Target, a DUF1349 domain-containing protein from Gordonia: MSFRWIPTNVLGLETPEGSFVRAYTESFELAFEGQSMEWGYPGFAAASPPGTDERIRLVASDSQTSRVVNTLFLRPLRREDSDDRSRLIVCRSELLSIEQRSDGGGVTWRNIGNRWAYPITIEFVRTGERLPPADQHGPQTTPFTSMFGSWQVSFFDRLGMGPENRADHIACNALPPNPDLPRVGVETGPEPWPVLPPSPGWPANGL

Starting design, a 72-residue minibinder: MFLRRDYDRLSKEEQLEYLIKEFVKYQRKFGNKKNKEEIIEFFIWLLENNFPKEVKDYSVDELKELIKEYMK

Backbone model:
Amino acid sequence: MSFRWIPTNVLGLETPEGSFVRAYTESFELAFEGQSMEWGYPGFAAASPPGTDERIRLVASDSQTSRVVNTLFLRPLRREDSDDRSRLIVCRSELLSIEQRSDGGGVTWRNIGNRWAYPITIEFVRTGERLPPADQHGPQTTPFTSMFGSWQVSFFDRLGMGPENRADHIACNALPPNPDLPRVGVETGPEPWPVLPPSPGWPANGL
Amino acid sequence: MFLRRDYDRLSKEEQLEYLIKEFVKYQRKFGNKKNKEEIIEFFIWLLENNFPKEVKDYSVDELKELIKEYMK
């Protein structure tokens, strides 16, 4: 799984906030896929509100033997700030390849690009004495150290499945097309679509 | 919407049933206590916009009754 953040004026991706929001969102997606908090980055559990482990384990049991490769695209849409609290909406879309086995025993890939962009909500509080580190970018898909400082997530929702999210669904899907996604489609072929490199990514060595 | 990895191998009826079950599961765990009618209308709107093939053979009233059955 690779994460590509699309720069907007809503979130400075290499600021302390940028590091925190990126690290938490990426950790939640990894933990959700792996059905365990342990797949998150160092400090993910400590930065999470109570009950996050239960929320991550809501994925239905899947009898798939299929391999999956994906790139997630994350586009900060809007924010609301009050005192030490922030609420951000981030549009999530995905480049997804699913391994399929045919009746003939051959392997093909179902490549899925232009899916509906879903609004993620993250709410967090800037508490305590330690800031998340700034200036985090590079070739690594994951960081080696905590990116959370002493900040805390108070709410996280990756699905946006309530009536209150309708406006953000509309807004996410009205944005200019992502040039890294196919215009329309599901495509079956002998190879998966490439997993794209992380952006901004994480340092090769600690900064 | 989160999808199971074998979603595209399901029949249209199985796809719709899966989407409804996942929506209901989400509402039970994460939903605020809100007007059920508003929640159902939102979900139909989402289905029509994101999963048009799965719902094309259903009327709005049929979808409402089916969703209500799972929300019991």
């Amino acid at each position: 799984m690779s994460f590509r953040w699309i720069p907007t004026n809503v979130l400075g991706l290499e600021t302390p906030e940028g590091s925190f929001v990126r690290a938490y969102t990426e950790s939640f997606e990894l933990a959700f896929e792996g059905q365990s908090m342990e797949w998150g980055y160092p400090g993910f559990a400590a930065a999470s509100p109570p009950g996050t482990d239960e929320r991550i384990r809501l994925v239905a049991s899947d009898s798939q033997t299929s391999r999956v490769v994906n790139t997630l695209f994350l586009r900060p849409l809007r924010r609301e700030d009050s005192d030490d609290r922030s609420r951000l909406i981030v549009c999530r879309s995905e480049l997804l390849s699913i391994e399929q086995r045919s009746d003939g025993g051959g392997v093909t890939w179902r490549n899925i690009g232009n899916r509906w962009a879903y609004p993620i909500t993250i709410e967090f509080v800037r508490t305590g004495e330690r800031l998340p580190p700034a200036d985090q970018h590079g070739p690594q898909t994951t960081p080696f150290t905590s990116m959370f400082g002493s900040w805390q997530v108070s709410f996280f929702d990756r699905l946006g499945m309530g009536p209150e999210n309708r406006a953000d669904h509309i807004a996410c899907n009205a944005l200019p097309p992502n040039p890294d996604l196919p215009r329309v489609g599901v495509e079956t072929g002998p190879e998966p679509w490439p997993v794209l490199p992380p952006s901004p990514g994480w340092p090769a060595n600690g900064l | 919407m989160f999808l199971r990895r074998d979603y595209d191998r399901l029949s249209k009826e199985e796809q719709l049933e899966y989407l409804i079950k996942e929506f209901v599961k989400y509402q039970r765990k994460f939903g605020n206590k809100k007007n059920k009618e508003e929640i159902i209308e939102f979900f139909i709107w989402l289905l029509e916009n994101n999963f048009p093939k799965e719902v094309k053979d259903y009327s709005v009233d049929e979808l409402k009754e089916l969703i209500k059955e799972y929300m019991k």

The binder's first helix lies against target Glu54, Arg55, Leu58, Asp157 and Met161. Its second helix covers the target stretch from Met161 to Ile170 and extends to Trp116 and Tyr118, while its N-terminal loop reaches target residues that include Glu33, Gln100 and Arg110. All structures here are computed, so every effect on binding is a prediction rather than a measurement. Each mutant is made from, and compared with, the best design so far, called the working design.

## Mutant 1: D8R

D8R is predicted to be deleterious and is dropped. Asp8, in the binder's N-terminal loop, forms a salt bridge with target Arg110. Arginine puts a positive charge beside that same residue, probably turning attraction into repulsion. The salt bridge from binder Arg5 to target Glu33 also disappears.

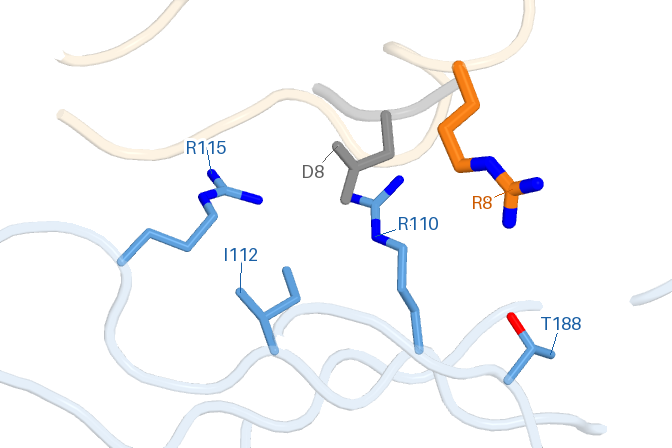
D8R near target Arg110, Ile112 and Arg115, with the old side chain gray, the new one orange and target residues blue. In every panel, a dashed line is a polar contact in that particular model; the text follows the consensus of the predictions, so the two can differ.

## Mutant 2: M1R, F30Q

M1R with F30Q is predicted to be neutral, and neither is kept. Binder Arg1 gives up methionine's contacts with target Tyr118 and Met161 and pairs with Glu33. In the first helix, binder Gln30 replaces packing against target Arg55 and Leu58 with hydrogen bonds to Arg55 and Asp157. The polar gains may roughly offset the lost packing.

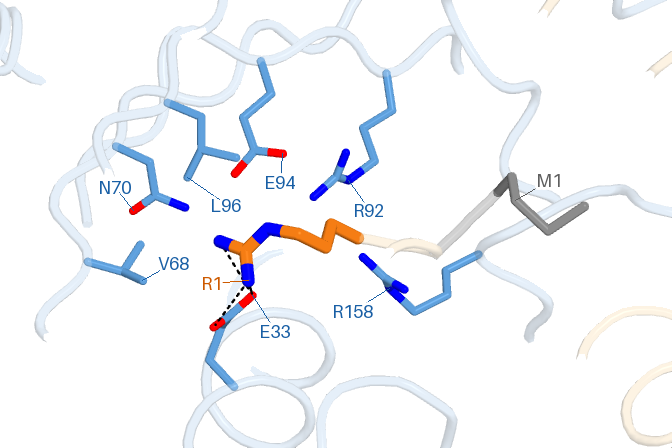
M1R near target Glu33, Leu96 and Arg158, with the old binder laid onto the new pose.

## Mutant 3: Y26L, K29V, F51L

Y26L, K29V and F51L give a poorer predicted binder, which is set aside. Binder Tyr26 loses its hydrogen bond to target Asp157 and its contact with Met161, and binder Lys29 loses its salt bridge to target Glu54. The pose shifts, bringing both replacements against target Val59, while binder Leu51 makes no lasting contact. Weaker anchoring of the first helix is plausible, but no change is isolated.

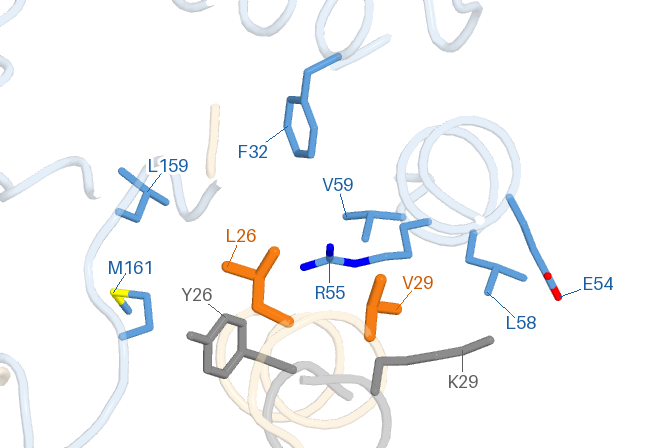
Y26L and K29V with target Glu54, Arg55, Leu58, Val59 and Met161.

## Mutant 4: D8L, E38M

D8L with E38M is computed to be strongly unfavorable and is discarded. In the working design, binder Asp8 pairs with target Arg110 and binder Glu38 rests on target Pro163. The mutant cannot be placed reliably on the target, so there are no new contacts to explain the result.

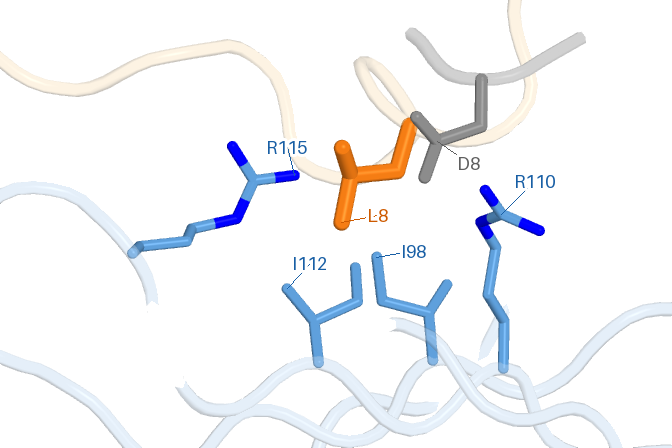
D8L laid onto the earlier design's pose, near target Ile98, Arg110 and Ile112.

## Mutant 5: L3W, L46F

L3W and L46F yield a better predicted binder, and both enter the working design. Binder Leu3 only grazes target Arg115, whereas tryptophan lies against target Ser63, Val68, Leu96 and Ile98. In the second helix, binder Phe46 keeps leucine's contact with target Met161 and adds Tyr118 and His169. The larger rings probably bury more surface, though their contributions cannot be separated.

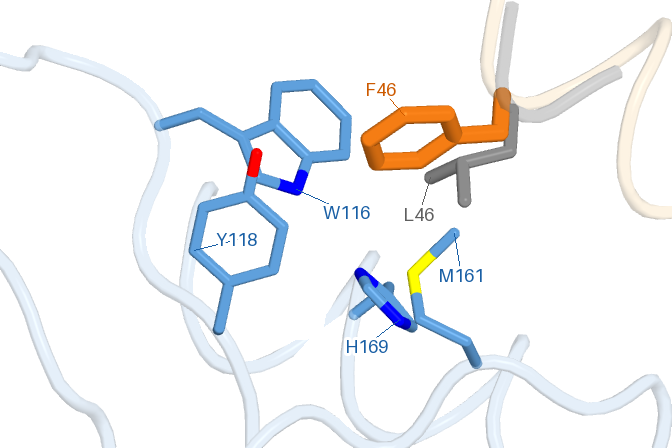
L46F among target Trp116, Tyr118, Met161 and His169.

## Mutant 6: Y26H, F30W, N49M

Together, Y26H, F30W and N49M are predicted to be neutral and are not retained. Binder His26 lacks tyrosine's hydrogen bond to target Asp157 but still meets Leu159 and Met161. Binder positions 30 and 49 stay on target Arg55 and Trp116, respectively. This preserved packing may explain the tolerance.

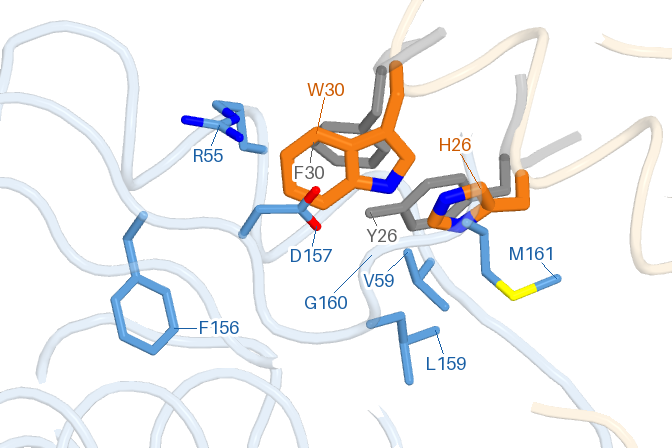
Y26H and F30W with target Arg55, Asp157, Leu159 and Met161.

## Mutant 7: N50A

N50A is predicted to be beneficial and is carried forward. At the end of the second helix, binder Ala50 still touches target Trp116, and its backbone now hydrogen-bonds to target Arg115. Binder Tyr7, Phe43 and Phe51 gain contacts with target Arg110, Met161 and Arg115, respectively. A small, helix-favoring side chain may let this region settle closer.

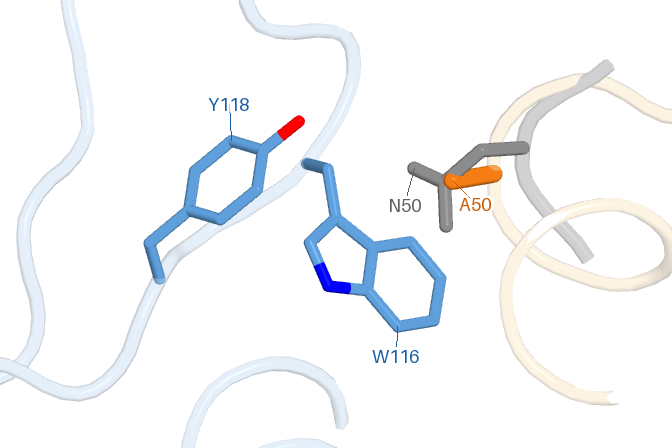
N50A beside target Trp116 and Tyr118.

## Mutant 8: Y26R, K29I, F42S

The combination of Y26R, K29I and F42S is a much poorer predicted binder and is rejected. Binder Phe42 spans target Met161, Gly162, Pro163, Arg166 and His169, but serine reaches only Gly162 and Pro163. Binder Arg26 stays on target Leu159, and binder Ile29 gains packing against target Arg55 and Val59. Losing the ring at position 42 is a likely cause, though the other changes may contribute.

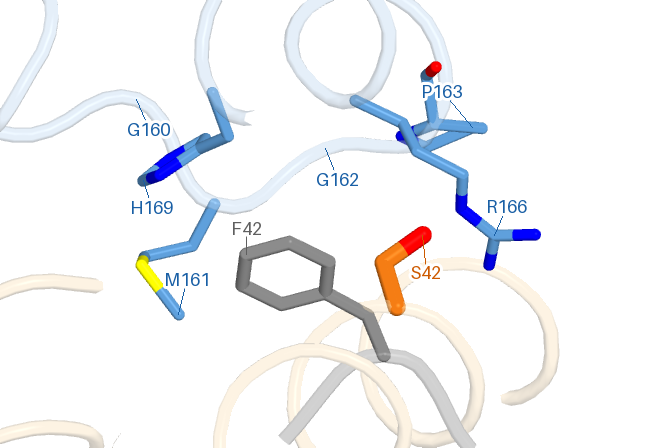
F42S facing target Met161, Gly162, Pro163, Arg166 and His169.

## Mutant 9: R5Y, F43I, W45L

R5Y, F43I and W45L are jointly predicted to be strongly deleterious, so the working design stands. Before the changes, binder Arg5 contacts target Ser66 and Gln100, binder Phe43 touches target Met161, and binder Trp45 covers target Trp116, Arg166, His169 and Ile170. Leucine may be too small to replace that broad indole, but the mutant has no dependable pose in which to check this.

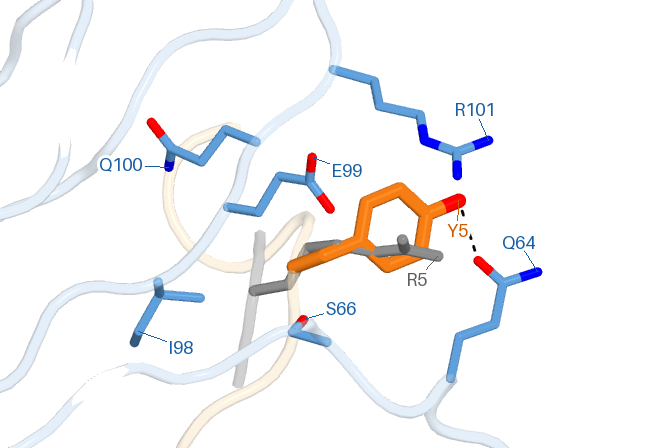
R5Y near target Ser66, Gln100 and Arg101.

## Mutant 10: W3M, F42H

W3M with F42H is computed to be highly unfavorable and is not kept. Binder Met3 leaves the target patch around Val68, Leu96 and Ile98. Binder His42 retains most of phenylalanine's neighbors, except target His169, and hydrogen-bonds to target Arg166 and the Gly162 backbone. These bonds may not repay the cost of burying a polar ring, although the loss of Trp3 could also be responsible.

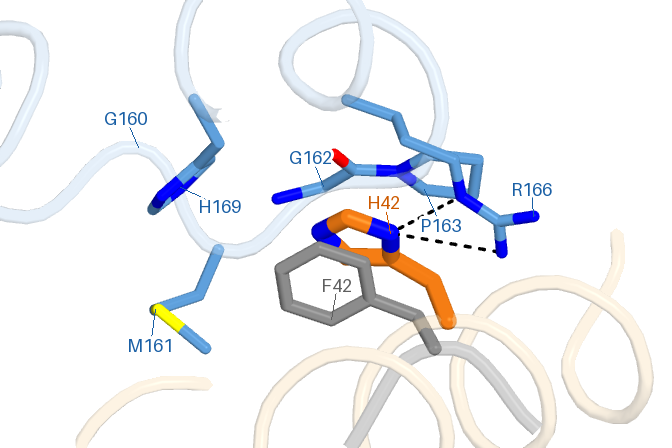
F42H with target Gly162, Pro163, Arg166 and His169.

## Mutant 11: D8Y, Q27S, N32R

D8Y, Q27S and N32R are computed to be favorable together, and all join the working design. Binder Tyr8 trades the salt bridge to target Arg110 for wider packing across Arg110, Ile112 and Val186. Binder Ser27 preserves glutamine's hydrogen bond to the target Met161 backbone.

Binder position 32, previously without a stable partner, now forms a salt bridge with target Glu123, lies against Phe155 and bonds through its backbone to Glu164, despite the nearby positive charge of target Arg87. The broader interface probably helps, but no single change can be credited.

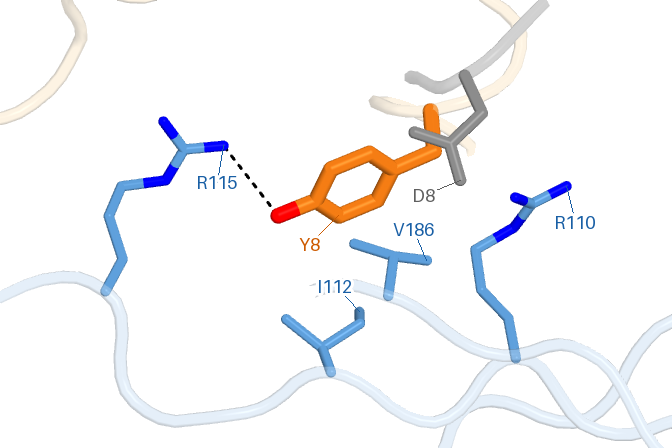
D8Y with target Arg110, Ile112 and Val186.

## Mutant 12: Y26E

Y26E makes a poorer predicted binder, so tyrosine stays. In the working design, binder Tyr26 now sits among target Phe32, Leu58, Asp157, Arg158, Leu159 and Met161, hydrogen-bonding to Asp157 and the backbones of Arg158 and Leu159. Glutamate keeps only the packing with Leu159 and Met161 and brings a negative charge near Asp157. Lost contacts and repulsion probably both matter.

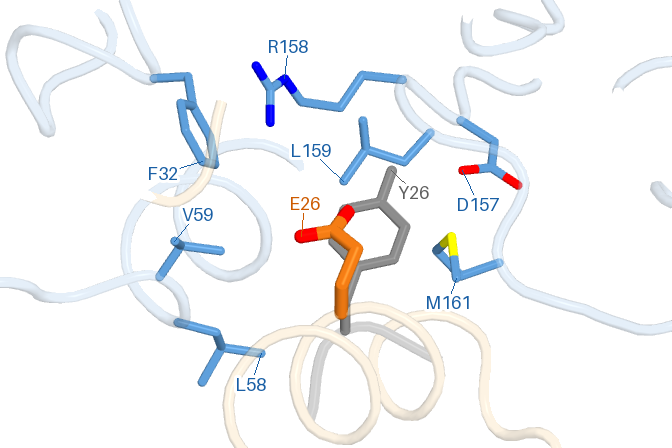
Y26E among target Phe32, Leu58, Asp157, Leu159 and Met161.

## Mutant 13: W3L

W3L is predicted to be deleterious and is dropped. Binder Trp3 no longer holds a persistent target contact in the working design, and leucine makes none either, so direct contacts do not explain the result. The effect may be indirect, since binder Arg4 loses its salt bridge to target Asp62 and binder Tyr26 loses some packing.

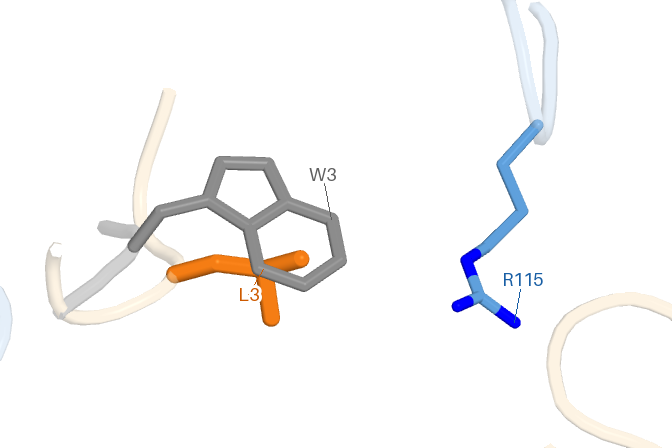
W3L with target Arg115.

## Mutant 14: F2R

The predicted effect of F2R is neutral, and it is not adopted. Either side chain at this binder loop position only brushes the surface near target Phe32, which may be why such different chemistry is tolerated.

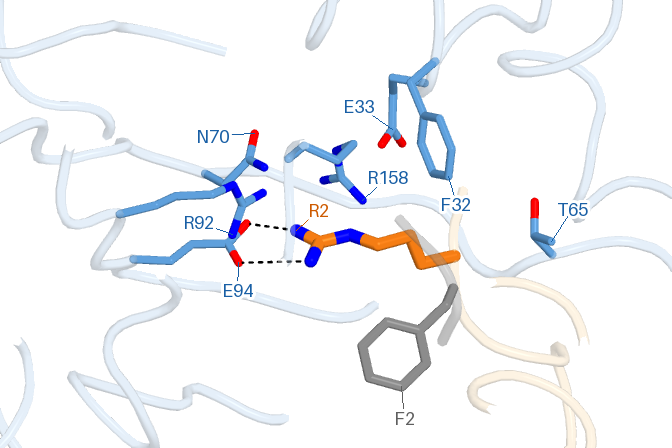
F2R near target Phe32, Glu33 and Thr65, with the old binder laid onto the new pose.

## Mutant 15: E41R

E41R is computed to be neither favorable nor unfavorable, leaving the working design unchanged. Binder Glu41, in the second helix, makes only glancing contact with target Arg166, and arginine finds no regular partner. The position appears too peripheral for its charge to matter much.

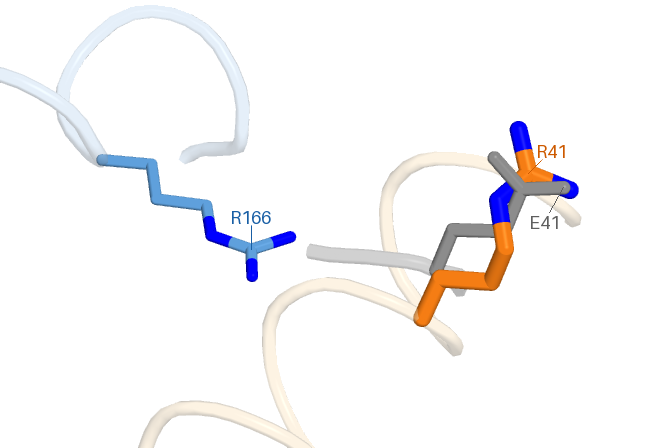
E41R with target Arg166.

## Mutant 16: S27N, I39V, F46L

S27N, I39V and F46L give a comparable predicted binder and are not carried forward. Binder Asn27 still bonds to the target Met161 backbone, and binder Val39 still meets target Pro163. Binder Leu46 keeps target Trp116 and Met161 but loses Tyr118 and His169. In this setting, a ring at position 46 seems dispensable.

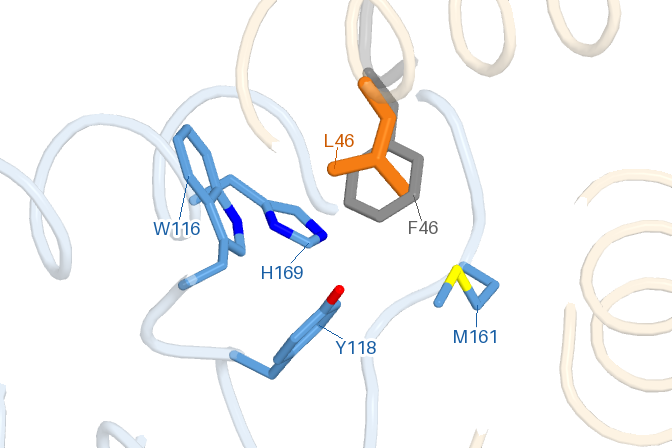
F46L among target Trp116, Tyr118, Met161 and His169.

## Mutant 17: F23M

F23M is predicted to be neutral, and phenylalanine is retained. Both side chains reach from the binder's first helix to target Met161, suggesting that a flexible nonpolar chain can stand in for the ring.

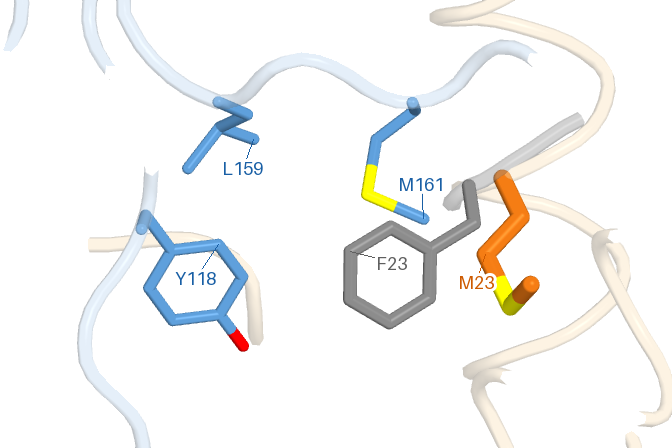
F23M near target Tyr118, Leu159 and Met161.

## Mutant 18: W3L, Y26E, N49E

Combining W3L, Y26E and N49E is computed to be unfavorable, and none is kept. Binder Glu26 again loses tyrosine's hydrogen bonds and lies near the like charge of target Asp157. Binder Leu3 scarcely reaches target Arg115, while binder Glu49 maintains the contact with target Trp116. W3L and Y26E are each predicted to be deleterious alone, so N49E need not be at fault.

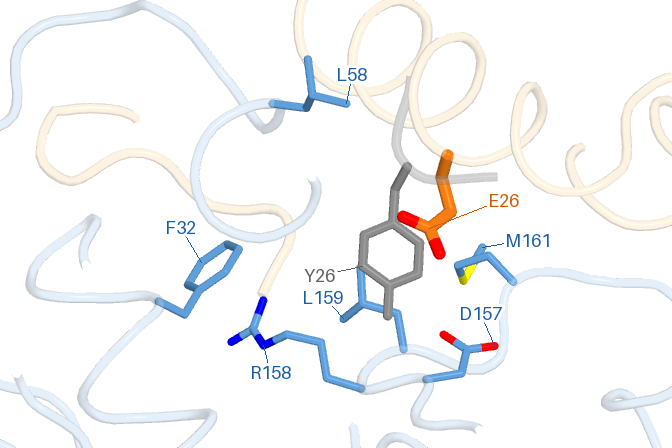
Y26E with target Phe32, Leu58, Asp157, Arg158 and Met161.

## Final design

The best design overall is mutant 11, a much better predicted binder than the start, with a confidently modeled interface. It carries L3W, D8Y, Q27S, N32R, L46F and N50A.

Final sequence: MFWRRDYYRLSKEEQLEYLIKEFVKYSRKFGRKKNKEEIIEFFIWFLENAFPKEVKDYSVDELKELIKEYMK

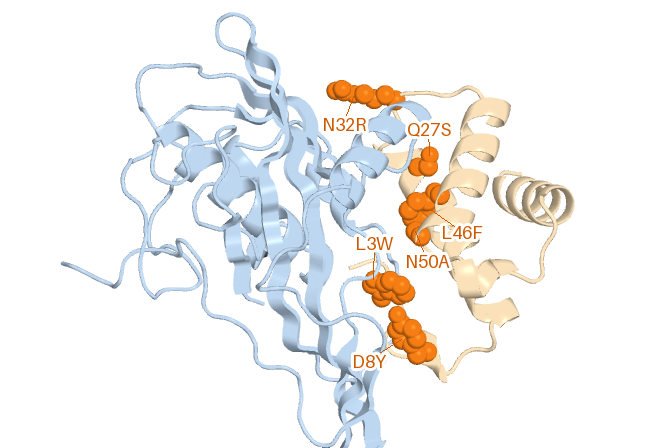
The final complex, with the target pale blue, the binder pale orange and side chains that differ from the start as orange spheres.

## What the target wants

The predictions favor a largely aromatic binder face around the target stretch from Asp157 to Ile170. Binder Tyr26 combines packing with hydrogen bonds near target Asp157, binder Phe42 covers target Met161 to Pro163, and binder Trp45 lies over target Arg166, His169 and Ile170. At position 26, only histidine, another ring, appears in a neutral mutant. The evidence for Phe42 and Trp45 comes from combined changes. Binder positions 23 and 46 accept nonaromatic hydrophobic side chains against target Met161, and position 27 accepts several uncharged hydrogen-bond donors.

Around this core, the predictions favor a small alanine at binder position 50 and tryptophan at position 3, although the latter's role is unclear. They also favor, as a set with Ser27, binder Tyr8 against target Arg110 and Ile112 and binder Arg32 paired with target Glu123. They disfavor like charges beside target Arg110 or Asp157, and mutants that put smaller or more polar side chains at binder positions 42 and 45.